Researcher: Which surface does this minibinder cover on its target, a DUF6491 family protein from Paraglaciecola?

The target sequence is: MNILKVTSVSVGVLILTSCSSLGVNLPSHDELLRMETEQDGRACVRQRSIRGYGSLDDDVISISSSGKKRYYLATTFMNCNSLLTSFKAGFKGDFFEVCGGRNDKIITSDEACPIKSIFEFENREAAFAAYERVEKTRDDLRADAKKEQEEKEKTLKNSAD

The starting binder, of 81 residues, is: GSDLFINVNLYDDGEEVTVMVIPDEDDGGESFPAKIEHRKGDDYEEKIITTLDEVEEALEEFFEDEDDVEDTLKIVKEFLE

Structure prediction before any mutation:
């Protein structure tokens, strides 16, 4: 009975700008990449074949390679903020490889980021096509959650006595 | 794990450092001795390192730029610790 004061104040303010972060449980990049590619995420890249890396998000890294598979996407267990800003990276592994599902790491000057999965691709275009489909799925789910939240707020407003 | 590969210049055929702990099956957390390698173009050098001070000394011989030494040292320390 003494709880009504909490929710009525913030209803109109939070709808507009922060809905994308308001408790929406989106599937992870890792989960959707496994589904999209039908891979188990245990691909390996040879360390000396690595030619570059890029950060696609704070938990997704791209890796270019001179090997037979030319491109990889790696996911981390947690957000690794330094991946977006680092100019050097260490790839910690065994047997001159870095693999998903093995506690291998990407190390920057600021932190070590445990690798969750590595996905392999023939080329950059295949990797980015998969990643873009993952991002579209996440965007669609985010939009659905926002619409559902707005409908709940209308219902609460209409039923106020 | 037992080996580390660092790419220092991701935009060029670059300068690379590798560190490999010289394994003993009973090394329960031992990080030394280790081999550190530096490769840049045709230049190659390697050293056996036994302390963190020796790592820093090797990196200072490998790199002219102090920022490269500092950044690389942090990565190697995280691997060895």
């Amino acid at each position: 009975m003494n709880i009504l004061k909490v929710t009525s104040v913030s209803v109109g303010v939070l709808i507009l700008t922060s809905c994308s972060s308001l408790g929406v449980n989106l599937p992870s990049h890792d989960e959707l990449l496994r589904m999209e590619t039908e891979q188990d995420g245990r691909a390996c890249v040879r360390q000396r074949s690595i030619r570059g890396y890029g950060s696609l998000d704070d938990d997704v890294i791209s890796i270019s390679s001179s090997g037979k598979k030319r491109y990889y996407l790696a996911t981390t267990f947690m957000n690794c903020n330094s991946l977006l800003t680092s100019f050097k990276a260490g790839f910690k592994g065994d047997f001159f490889e870095v693999c998903g599902g093995r506690n291998d790491k990407i190390i920057t000057s600021d932190e070590a980021c445990p690798i969750k999965s590595i996905f392999e691709f023939e080329n950059r275009e295949a990797a980015f096509a998969a990643y873009e489909r993952v991002e579209k799925t996440r965007d669609d789910l985010r939009a659905d959650a926002k619409k559902e939240q707005e409908e709940k707020e209308k219902t609460l407003k209409n039923s106020a006595d | 794990g037992s080996d580390l590969f660092i790419n220092v210049n991701l935009y060029d055929d670059g300068e690379e450092v590798t560190v490999m702990v010289i394994p003993d099956e009973d090394d329960g957390g031992e990080s030394f001795p280790a081999k550190i390698e530096h490769r840049k173009g045709d230049d190659y050098e390697e050293k056996i390192i036994t302390t963190l001070d020796e790592v820093e000394e090797a990196l200072e011989e490998f790199f002219e730029d102090e920022d490269d030494v500092e950044d690389t040292l942090k990565i190697v320390k995280e691997f060895l610790e």

Modeller: It covers the target strand from G90 to D94, the flanking loops, the helical residues Q47 and R48, and a stretch beginning at I107. The binder's first strand pairs with that target strand, and its second helix lies against target K88 and I107. All structures and outcomes here come from a prediction model rather than measurement, so real binding may differ.

Researcher: What does G1->Y do at the binder's N-terminus?

Modeller: It is predicted to destabilize the complex, so the start remains the current lead. Glycine only grazes target G93 and D94, and tyrosine adds just a brush with F95. Binder D3 is no longer close to the like charge of target D94, which should help, so the contacts don't explain the result.

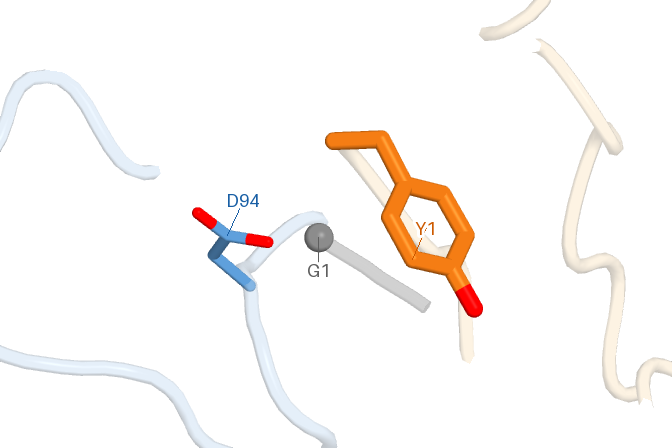
G1->Y near target D94, with the old binder laid onto the new pose, the old side chain gray, the new one orange and target residues blue. In every panel, a dashed line is a polar contact in that particular model; the description keeps to bonds found in a majority of the models.

Researcher: How about S2->H in the first strand, M20->T in the second strand and F79->D in the second helix?

Modeller: That variant is expected to be a weaker binder. H2 rests against target K92, D79 forms a salt bridge with the same lysine, and binder E16 gains one with target R51. However, the short T20 nearly loses methionine's contact with target F96. Lost hydrophobic surface may outweigh the new charge pairs, though no single mutation can be blamed.

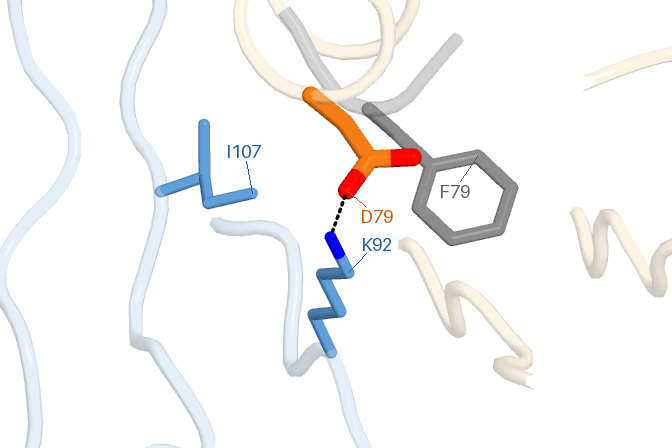
F79->D with target K92 and I107.

Researcher: What happens with S2->D and F5->P in the first strand, plus D71->H in the second helix?

Modeller: The prediction is a far weaker binder, with no reliable placement on the target. In the current lead, S2 grazes the target, F5 makes a backbone hydrogen bond with target F91, and D71 forms a salt bridge with target K88. Proline lacks an amide hydrogen and suits strands poorly, while histidine removes the negative charge. Either could contribute, as could D2.

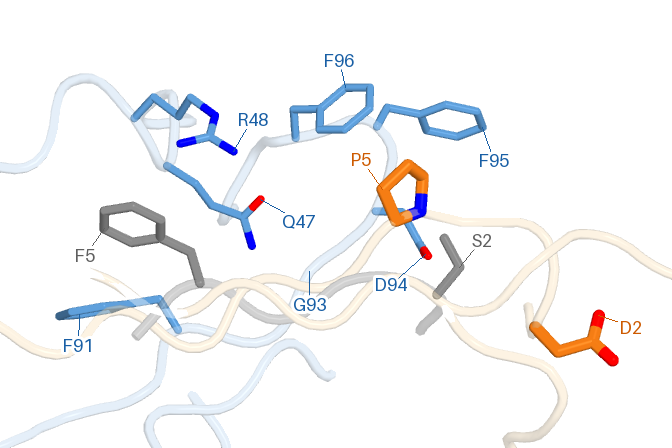
F5->P and S2->D, laid onto the earlier design's pose, with target Q47, R48, F91 and G93 to F96.

Researcher: And D3->R and F5->I in the first strand, with R39->W in the third?

Modeller: Together they are predicted to destabilize the complex. R3 keeps the backbone pairing with target G93 and lies against R48 and F96, but loses aspartate's hydrogen bonds to the backbone of F95 and F96. I5 retains phenylalanine's partners, and binder position 39 makes no lasting contact either way. A long positive side chain beside target R48 may be unfavorable, but this step doesn't isolate it.

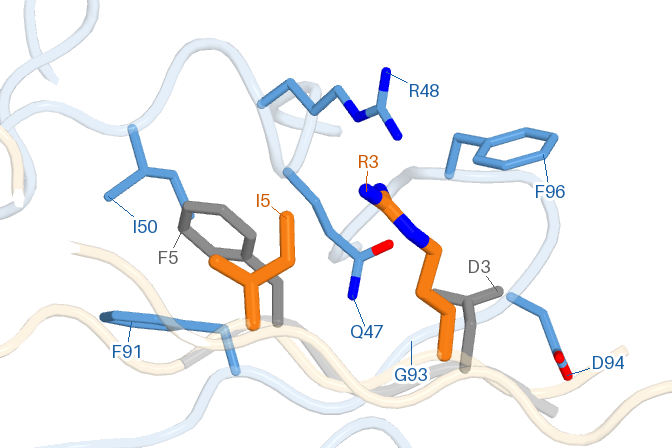
D3->R and F5->I with target residues including Q47, R48, F91 and F96.

Researcher: What about G1->E and F5->N, with E37->N in the third strand?

Modeller: A weaker binder is expected. N5 keeps the backbone bond to target F91 and still touches Q47, but loses the ring's contact with R48. N37 gives up a salt bridge to that same arginine, while E1 only skims the target. The loosened hold on target R48 is a plausible cause.

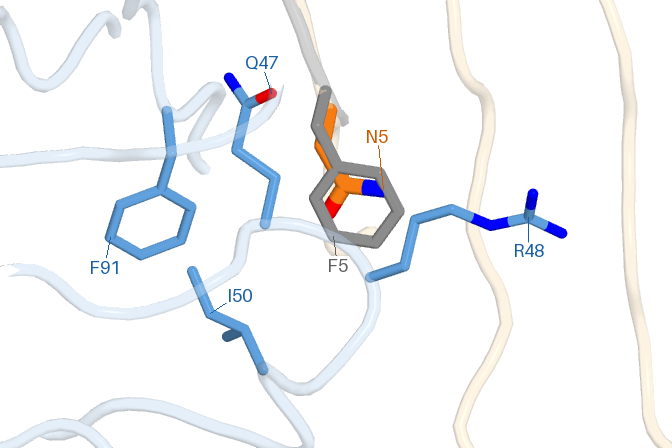
F5->N with target Q47, R48, I50 and F91.

Researcher: How does I6->W in the first strand fare?

Modeller: This mutation is predicted to destabilize the complex. Isoleucine lightly touches target A89 and G90, whereas tryptophan leans on K92 and the binder shifts. Binder F79 gains contact with target G90 and I107, but binder D3 loses hydrogen bonds to target Q47, G93 and F95. The bulky ring seems to fit only at the expense of strand pairing.

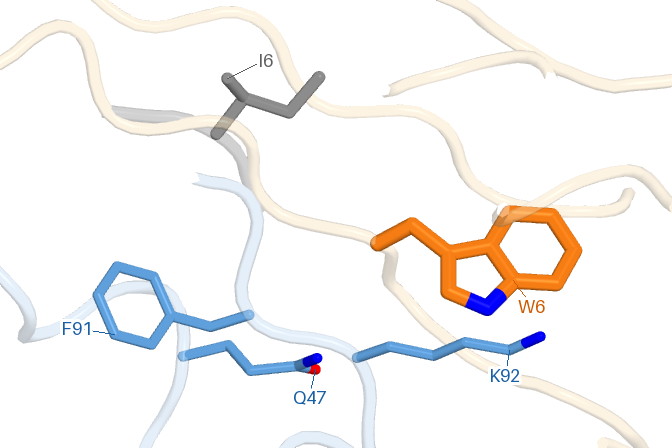
I6->W with target Q47, F91 and K92, the old binder laid onto the new pose.

Researcher: What does E78->I in the second helix do?

Modeller: It is predicted to stabilize the complex, and this variant becomes the current lead. Glutamate contacts target I107, while isoleucine also reaches D110 and E111. A nonpolar side chain probably suits I107 better and avoids placing a negative charge near those acidic loop residues.

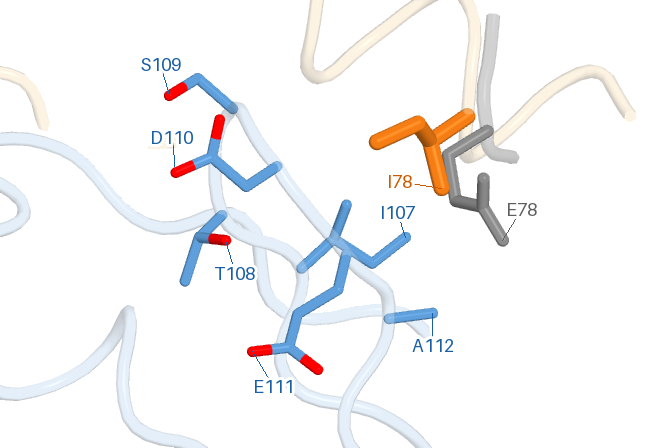
E78->I with target I107 to A112.

Researcher: And its neighbor, F79->Q?

Modeller: That is expected to give a weaker binder than the current lead, so F79 stays. Glutamine keeps the contact with target K92 and adds I107, but the binder moves. Although binder F5 and N7 gain contacts, D3 loses hydrogen bonds to target Q47 and G93, and binder L4 leaves target G90. The aromatic ring may help seat the binder so that the strands pair well.

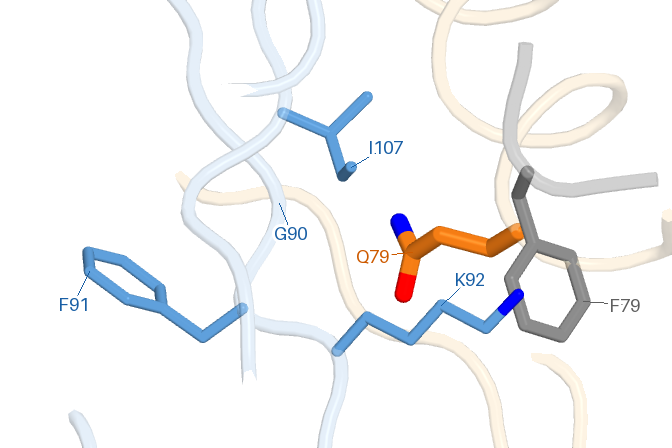
F79->Q with target G90, F91, K92 and I107.

Researcher: Back in the first strand, what comes of D3->S?

Modeller: A stronger binder is expected, and the mutation joins the current lead. Serine keeps the hydrogen bonds to target Q47 and G93, while giving up aspartate's packing against D94 and F96 and its bonds to the backbone of F95 and F96. Removing a negative charge near target D94 might help, but the contacts alone don't explain the gain.

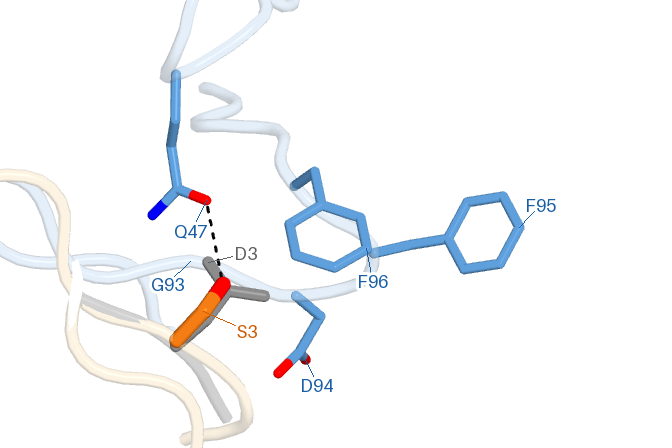
D3->S with target Q47 and G93 to F96.

Researcher: What about F5->Y and N9->K in that strand, with F63->M in a loop?

Modeller: Predicted stability is about the same, so none is kept. Like phenylalanine, Y5 lies against target Q47, R48 and I50 and pairs with F91, suggesting that either ring fits. K9 turns a glancing contact into a hydrogen bond to the backbone of target R51. Binder position 63 has no consistent contact before or after.

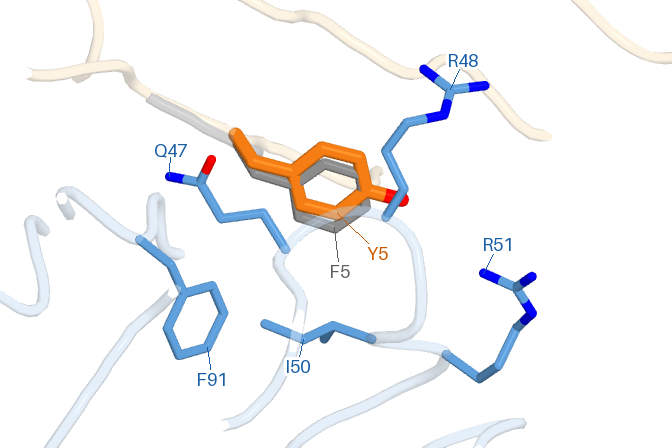
F5->Y with target Q47, R48, I50, R51 and F91.

Researcher: How do P33->E in the third strand, I49->A in the fourth and E81->Q at the C-terminus fare?

Modeller: As a group they are predicted to stabilize the complex, and all three enter the current lead. None of these positions holds a contact with the target, before or after. Elsewhere, binder N7 gains a hydrogen bond to the backbone of target I50. A subtle adjustment of the binder's sheet is possible, but the responsible mutation is unknown.

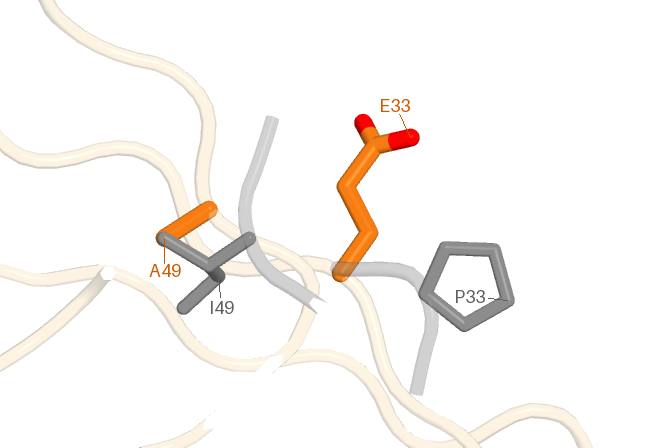
P33->E and I49->A, the old binder laid onto the new pose, with no target residue close enough to draw.

Researcher: What if S3->D now restores the aspartate?

Modeller: Expected binding is essentially unchanged, and S3 stays. Aspartate adds hydrogen bonds to the target backbone from D94 to F96, but sits near the negative charge of D94. Binder G1 and S2 also lose their bonds to target F95 and D94. These changes may cancel, so serine's earlier advantage appears to depend on the rest of the binder.

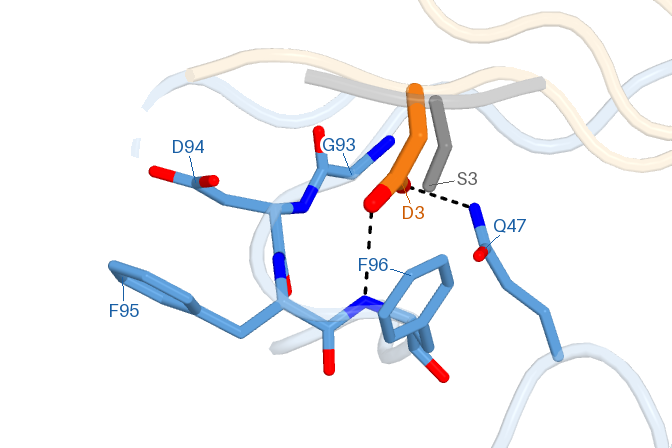
S3->D with target Q47 and G93 to F96.

Researcher: And G1->L and S3->N, with E16->Q in the second strand?

Modeller: This step is predicted to be roughly neutral, leaving the current lead in place. N3 keeps serine's bonds and adds one to the backbone of target F96. L1 loses the backbone bond to target F95, and Q16 loses the salt bridge to target R51. Binder F5 also leaves target I50, but new contacts from binder S2 and N7 may compensate.

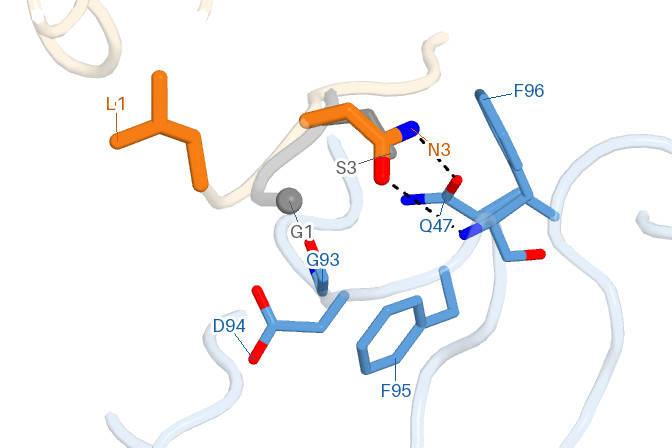
S3->N and G1->L with target Q47 and G93 to F96.

Researcher: What does I78->L do in the second helix?

Modeller: The variant is expected to bind about equally well, so I78 stays. Leucine covers target I107, D110 and E111, as isoleucine does, and adds S109. Nonpolar character seems to matter more here than where the side chain branches.

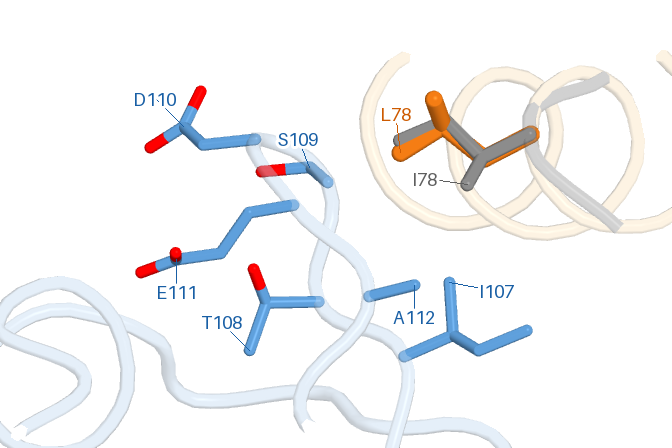
I78->L with target I107 to A112.

Researcher: And T72->V in the same helix?

Modeller: It leaves predicted stability much as it is and isn't carried forward. Both side chains only brush target K88, so threonine's hydroxyl probably contributes little to the interface. Binder D71 loses its contact with target S109 at no evident cost.

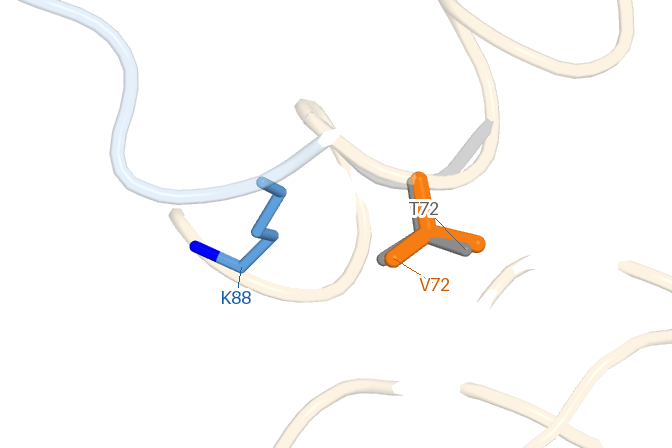
T72->V with target K88.

Researcher: What happens with S3->Y, L4->R and N9->E, all in the first strand?

Modeller: They are predicted to destabilize the complex greatly. Y3 loses serine's hydrogen bonds to target Q47 and G93, R4 loses leucine's packing against target G90, and E9 grazes target F87 instead of R51. The binder shifts, and its G1 and S2 lose their bonds too. New contacts, including a salt bridge from binder E37 to target R48, don't make up for this. Bulk at position 3 and a positive charge near target K92 may both disturb the pairing, but their effects can't be separated.

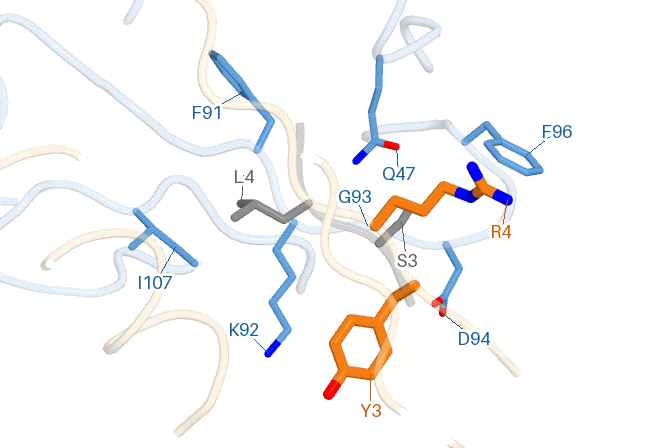
S3->Y and L4->R with target residues including Q47, K92, G93 and D94.

Researcher: Which design is best overall?

Modeller: The one carrying D3->S, P33->E, I49->A, E78->I and E81->Q. It is expected to be a far stronger binder than the start, and its interface is predicted with confidence.

Its sequence is: GSSLFINVNLYDDGEEVTVMVIPDEDDGGESFEAKIEHRKGDDYEEKIATTLDEVEEALEEFFEDEDDVEDTLKIVKIFLQ

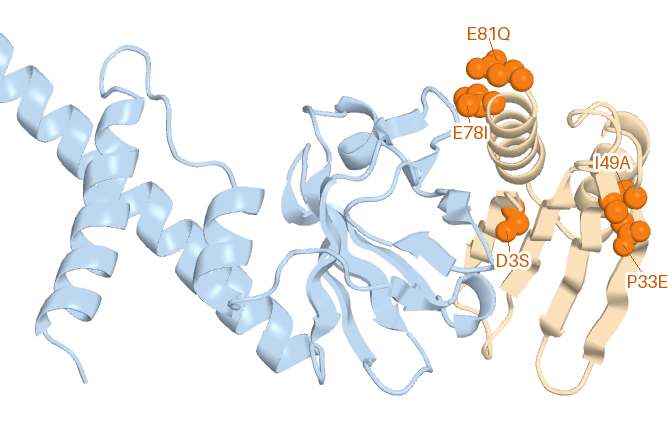
The whole final complex, with the target pale blue, the binder pale orange and side chains that differ from the start as orange spheres.

Researcher: So what does this target want from a binder?

Modeller: The predictions favor a first strand that pairs with the target's backbone, with binder positions 1, 3 and 5 bonding to target F95, G93 and F91. Position 3 suits a small polar side chain that can bond to target Q47: serine, with aspartate or asparagine comparable in the later designs. Binder L4 covers target G90, and an aromatic ring at position 5 lies against target Q47, R48 and I50.

Along the second helix, the favored design keeps acidic D68 and D71 beside target K88, though neither is varied alone. Around target I107 it places nonpolar side chains: I75, isoleucine or leucine at 78, and phenylalanine at 79.

The predictions argue against tyrosine at binder position 1, tryptophan at 6, glutamate at 78 and glutamine at 79. Less certainly, because these mutations come in groups, they disfavor large residues at 3, arginine at 4, aspartate at 79 and loss of the ring at 5, especially to proline. Above all, they favor intact strand pairing over extra contacts gained by shifting the binder.